Client: This site on a PLAT domain-containing protein from Tenacibaculum mixes aromatic side chains with acidic and basic ones. How does a nanobody cover the rings while accommodating the charges?

The target is: MKEYLIWILLFTTATSSAQEKVFLNSGKTFKIEKKYYVNEIILNSDSTFIQRYYEFREKNGIESYKNSVPEIESNGTYSKSGKYYLFDQKSPNDFVNDYFKLTENKLIYLYCREGKWRKGARFKLKSE

The starting nanobody is: QVQLQESGGGLVQPGGSLRLSCAASGSISSFVTLGWYRQAPGKQRELVAAILTGSNPDYADSVKGRFTISRDNAKNTVYLQMNSLKPEDTAVYYCTADFPPREVIYWGQGTQVTVSS

Consultant: Every structure and outcome here is a computed prediction, not an assay result. Numbering is sequential along each chain, and residues are the binder's unless marked as the target's.

Client: In CDR1, S29 grazes target N93, D94 and F95. In CDR3, R102 forms a salt bridge with target D98 and lies against target Y109 and Y111. Any binding benefit from S29F/R102S?

Consultant: None, it's a large predicted liability. No reliable pose emerges. Losing arginine's contacts is a plausible cause, though the edits aren't separated.

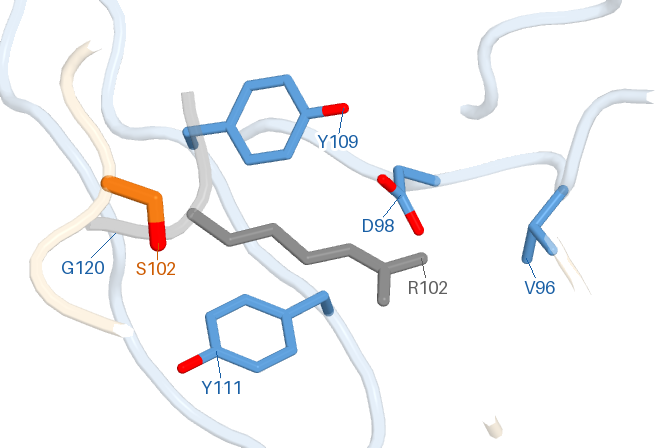
R102S is laid onto the earlier pose near target D98, Y109 and Y111, with the old side chain gray, the new orange and target residues blue. The close-ups each come from a single predicted structure, whose polar contacts are dashed; only those that persist from model to model count as bonds in the text.

Client: Neighboring P101 touches target Y109 and makes a backbone hydrogen bond with target A121. How would P101M/R102Y change engagement?

Consultant: It weakens predicted engagement. M101 adds target N39 and F123, but Y102 offers target D98 only a hydrogen bond. The lost charge pairing may outweigh the added packing.

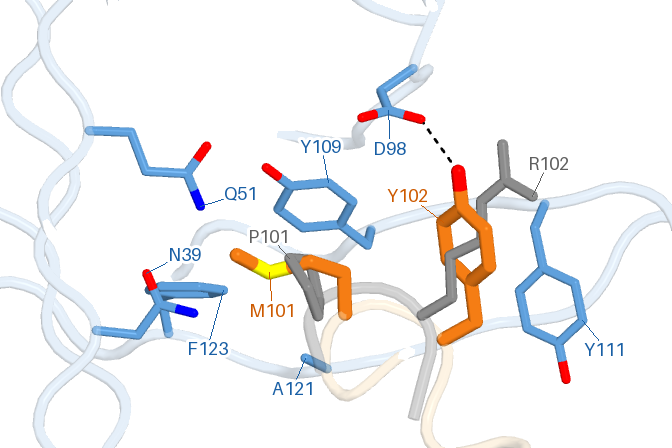
P101M/R102Y is shown with target N39, D98, Y111 and F123.

Client: Does S29R/R102N, replacing that lightly touching serine and salt-bridging arginine, enhance affinity over the start?

Consultant: No, predicted affinity is greatly diminished, with no dependable pose. Arginine at 29 apparently cannot replace arginine at 102.

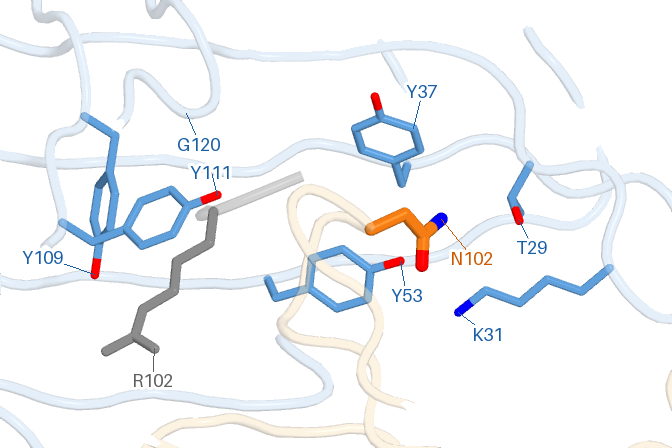
R102N is laid onto the earlier pose near target Y109 and Y111.

Client: S30 in CDR1 brushes target I72. Does S30G/R102Y make a better binder?

Consultant: No, a far worse one in the predictions, with no convincing placement. All the candidates so far remove R102, which suggests that it matters.

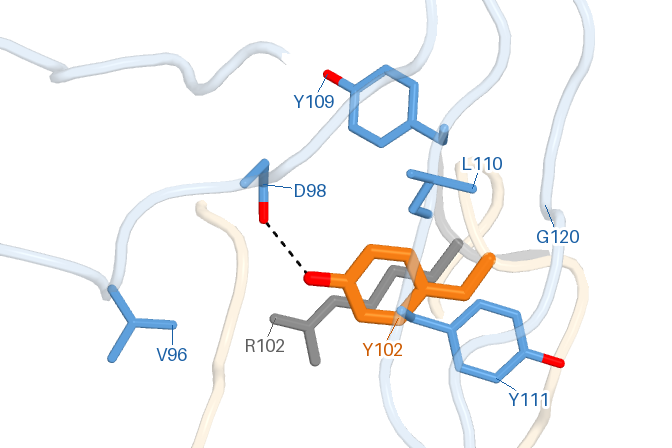
R102Y is shown with target D98, Y109 and Y111.

Client: S27 in CDR1 rests on target F95, and P101 on target Y109. Can I order S27K/P101N without losing binding?

Consultant: Yes, binding is expected to hold steady. K27 skims target V96, and N101 hydrogen-bonds to target N39 and Q51, perhaps only repaying the cost of shedding water. The start remains the best design so far.

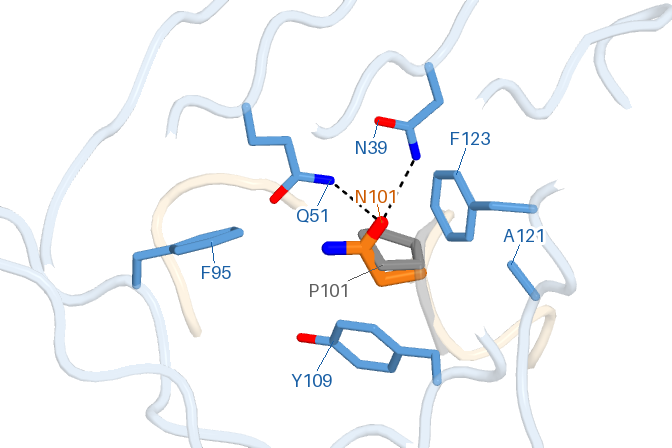
P101N is shown with target N39, Q51 and Y109.

Client: F31 in CDR1 contacts target Q51, R52, Y53 and I72. Any benefit from changing it and that proline, as F31I/P101L?

Consultant: Yes, a predicted benefit, and both edits carry forward. I31 keeps those contacts except target R52. L101 reaches target N39, Y109 and F123 and retains the backbone bond. Fuller hydrophobic packing may help, though CDR1 contacts also rearrange.

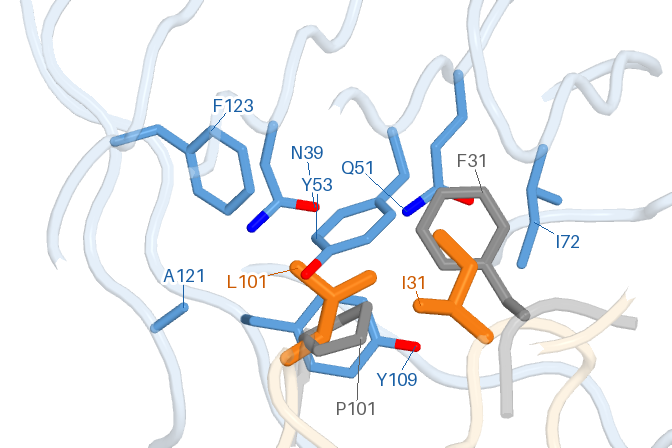
F31I/P101L is shown with target Y53, I72, Y109 and F123.

Client: R102 still pairs with target D98, and Y106 in CDR3 leans on target R113. What does R102M/Y106Q do to engagement?

Consultant: It weakens modelled engagement. M102 keeps only target Y111, and Q106 has no lasting contact. Methionine has length but no charge, though either edit could be responsible.

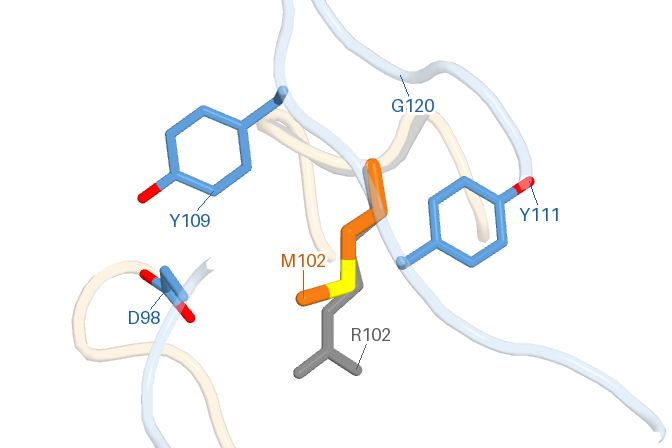
R102M is shown with target D98, Y109 and Y111.

Client: S27 now meets target V96, while P100 in CDR3 grazes target A121. Does S27V/P100T enhance affinity over the best design so far?

Consultant: No, predicted affinity is comparable, so neither edit stays. V27 still meets target V96, and T100 only brushes target N39 and Y53, apparently adding little.

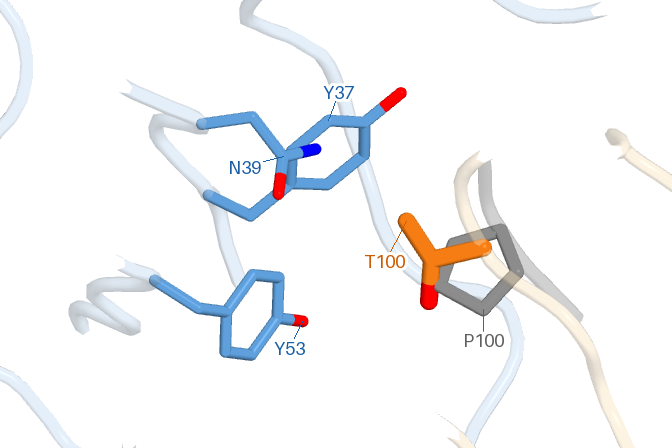
P100T is shown with target Y37, N39 and Y53.

Client: L52 in CDR2 sits against target Y53, E71 and I72, and L101 against target N39, Y109 and F123. Is L52K/L101A a better binder?

Consultant: No, it's predicted to be far worse, and no trustworthy pose results. Alanine probably leaves a gap, while lysine may bury a charge where leucine fits.

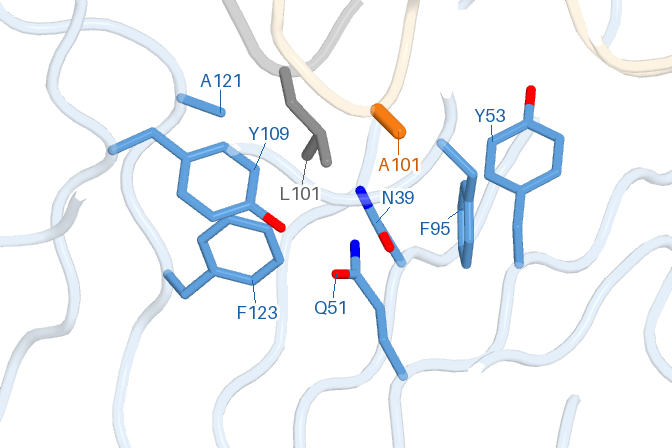
L101A is shown with target N39, Y109 and F123.

Client: I31 touches target Q51, Y53 and I72. Can I safely enlarge both it and L101 with I31F/L101F?

Consultant: Yes, predicted binding holds steady, though I31 and L101 stay. F31 adds target S74, and F101 adds packing with target Q51 and A121. This candidate differs from the start only at 101, suggesting that a large hydrophobic residue there explains the earlier gain.

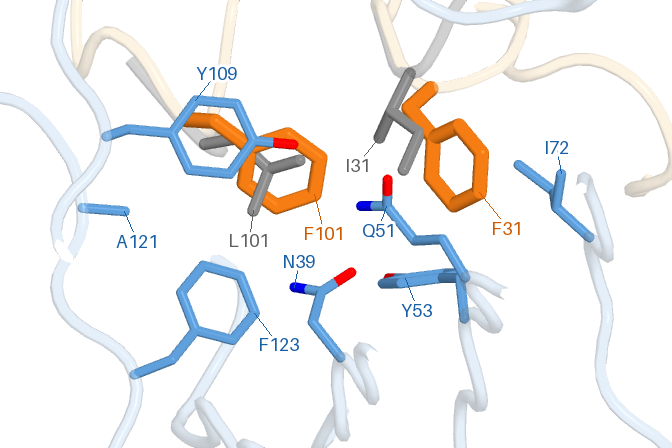
I31F/L101F is shown with target Q51, Y53, Y109 and F123.

Client: In CDR2, N56 has no stable contact and Y59 skims target I32. Any benefit from N56H/Y59F?

Consultant: No predicted benefit, no harm, and neither is kept. H56 just reaches target E71 and F59 still skims target I32, probably too lightly to matter.

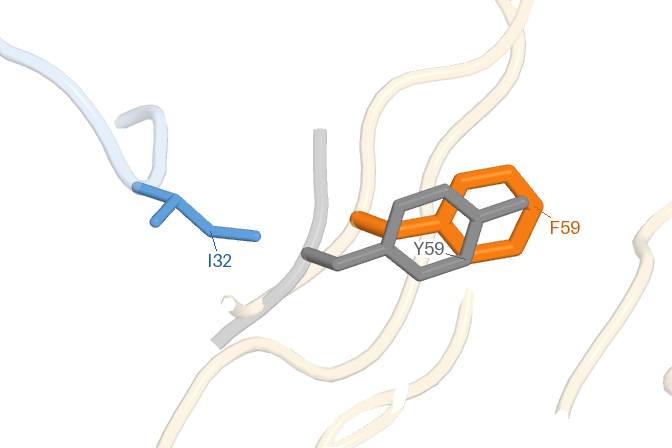
Y59F is shown with target I32.

Client: D58 in CDR2 touches target I32 and pairs with target K35, while P100 grazes target A121. How would D58E/P100I change engagement?

Consultant: It strengthens predicted engagement, giving the best design so far. E58 keeps both contacts and hydrogen-bonds to the backbone of target E33, despite the nearby negative charges of target E33 and E55. I100 settles against target Y53. Longer reach and added packing could each contribute.

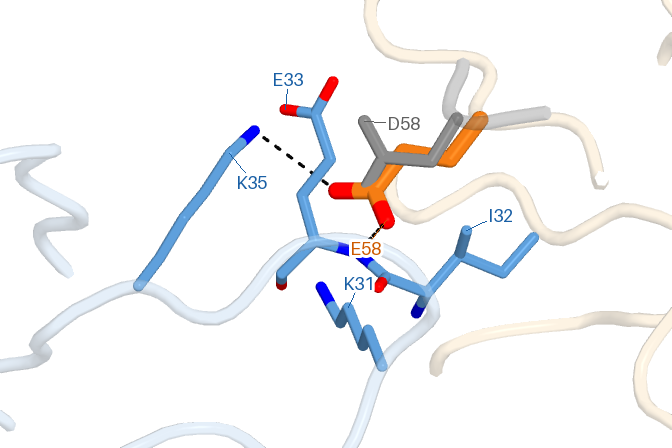
D58E is shown with target K31, I32, E33 and K35.

Client: S29 lightly touches target Q89, D94 and V96, and L52 rests on target Y53 and I72. Does S29I/L52F show enhanced affinity?

Consultant: No, computed affinity is diminished. I29 finds no regular partner, and F52 loses leucine's packing, merely brushing target K31 and E55. The ring may be the wrong shape here.

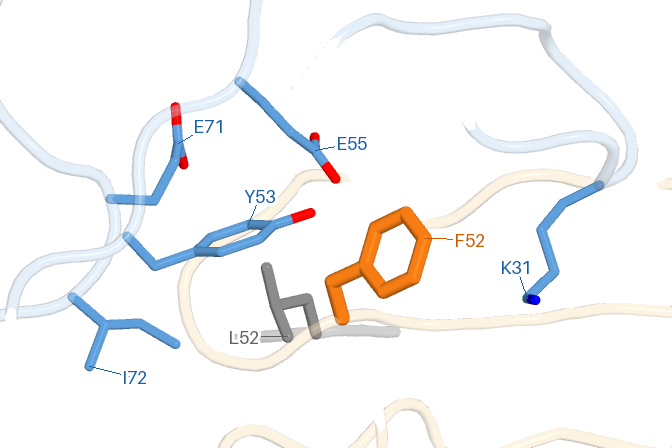
L52F is shown with target Y53, E55 and I72.

Client: Neither S30 nor G54, in CDR2, now holds a steady contact. Does S30R/G54E make a better binder?

Consultant: Yes, it's predicted to, and both edits carry forward. R30 lies along target D94 and F95, making a salt bridge and a backbone-to-backbone hydrogen bond with the aspartate. That may explain the gain, though E54, still without a partner, could act indirectly.

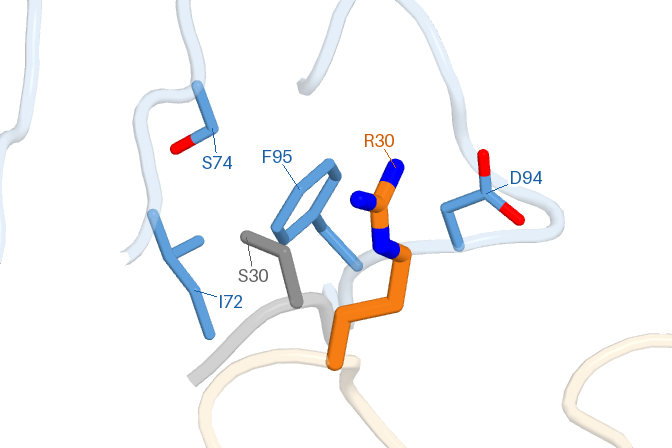
S30R is shown with target D94 and F95.

Client: R30G/P57A removes that arginine from target D94 and F95 and replaces a CDR2 proline with no lasting contact. Can I order it without losing binding?

Consultant: Yes, binding is expected to improve, and both edits stay. G30 keeps the backbone bond, so the salt bridge seems dispensable. A57 has no steady partner, but S29 now rests on target D94, L52 regains target E71, and N56 hydrogen-bonds to target E55. Greater backbone freedom may let the loops settle.

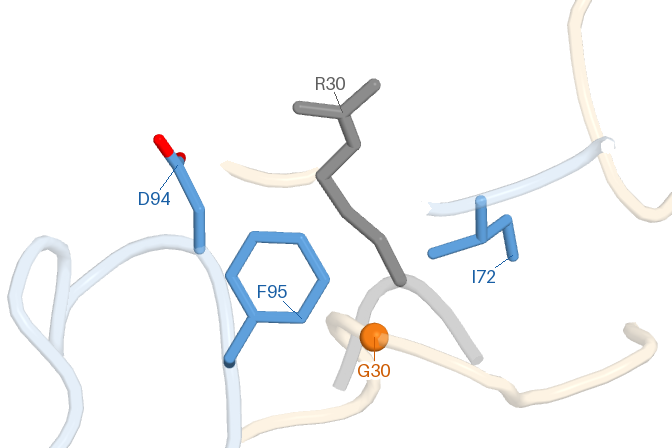
R30G is shown with target I72, D94 and F95.

Client: Which design is best overall?

Consultant: That one, with S30G/F31I/G54E/P57A/D58E/P100I/P101L, is predicted to bind far better than the start: QVQLQESGGGLVQPGGSLRLSCAASGSISGIVTLGWYRQAPGKQRELVAAILTESNAEYADSVKGRFTISRDNAKNTVYLQMNSLKPEDTAVYYCTADFILREVIYWGQGTQVTVSS

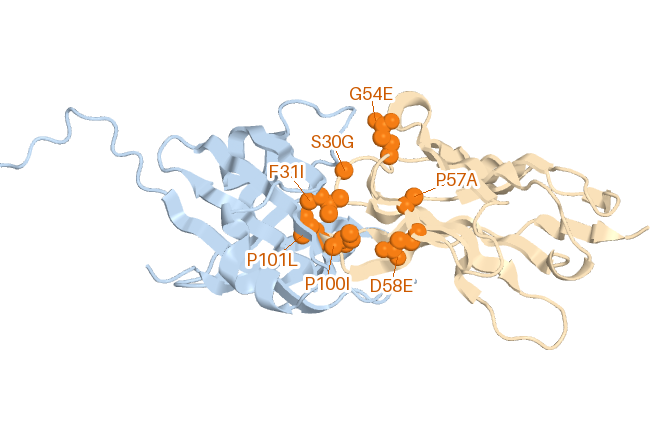
The final complex shows the target in pale blue, the binder in pale orange and side chains that differ from the start as orange spheres.

Client: What does this target want from a binder?

Consultant: The predictions favor a large hydrophobic residue at 101 against target Y109 and F123, beside an arginine at 102 paired with target D98. Around target Y53 and I72, they favor leucine at 52 and isoleucine at 100, with isoleucine or phenylalanine at 31. Glutamate at 58 suits target K35, while position 30 can bond to target D94 through its backbone alone. They argue against replacing R102, shrinking 101 to alanine, or putting lysine or phenylalanine at 52. Because the edits come in pairs, these individual preferences remain inferences.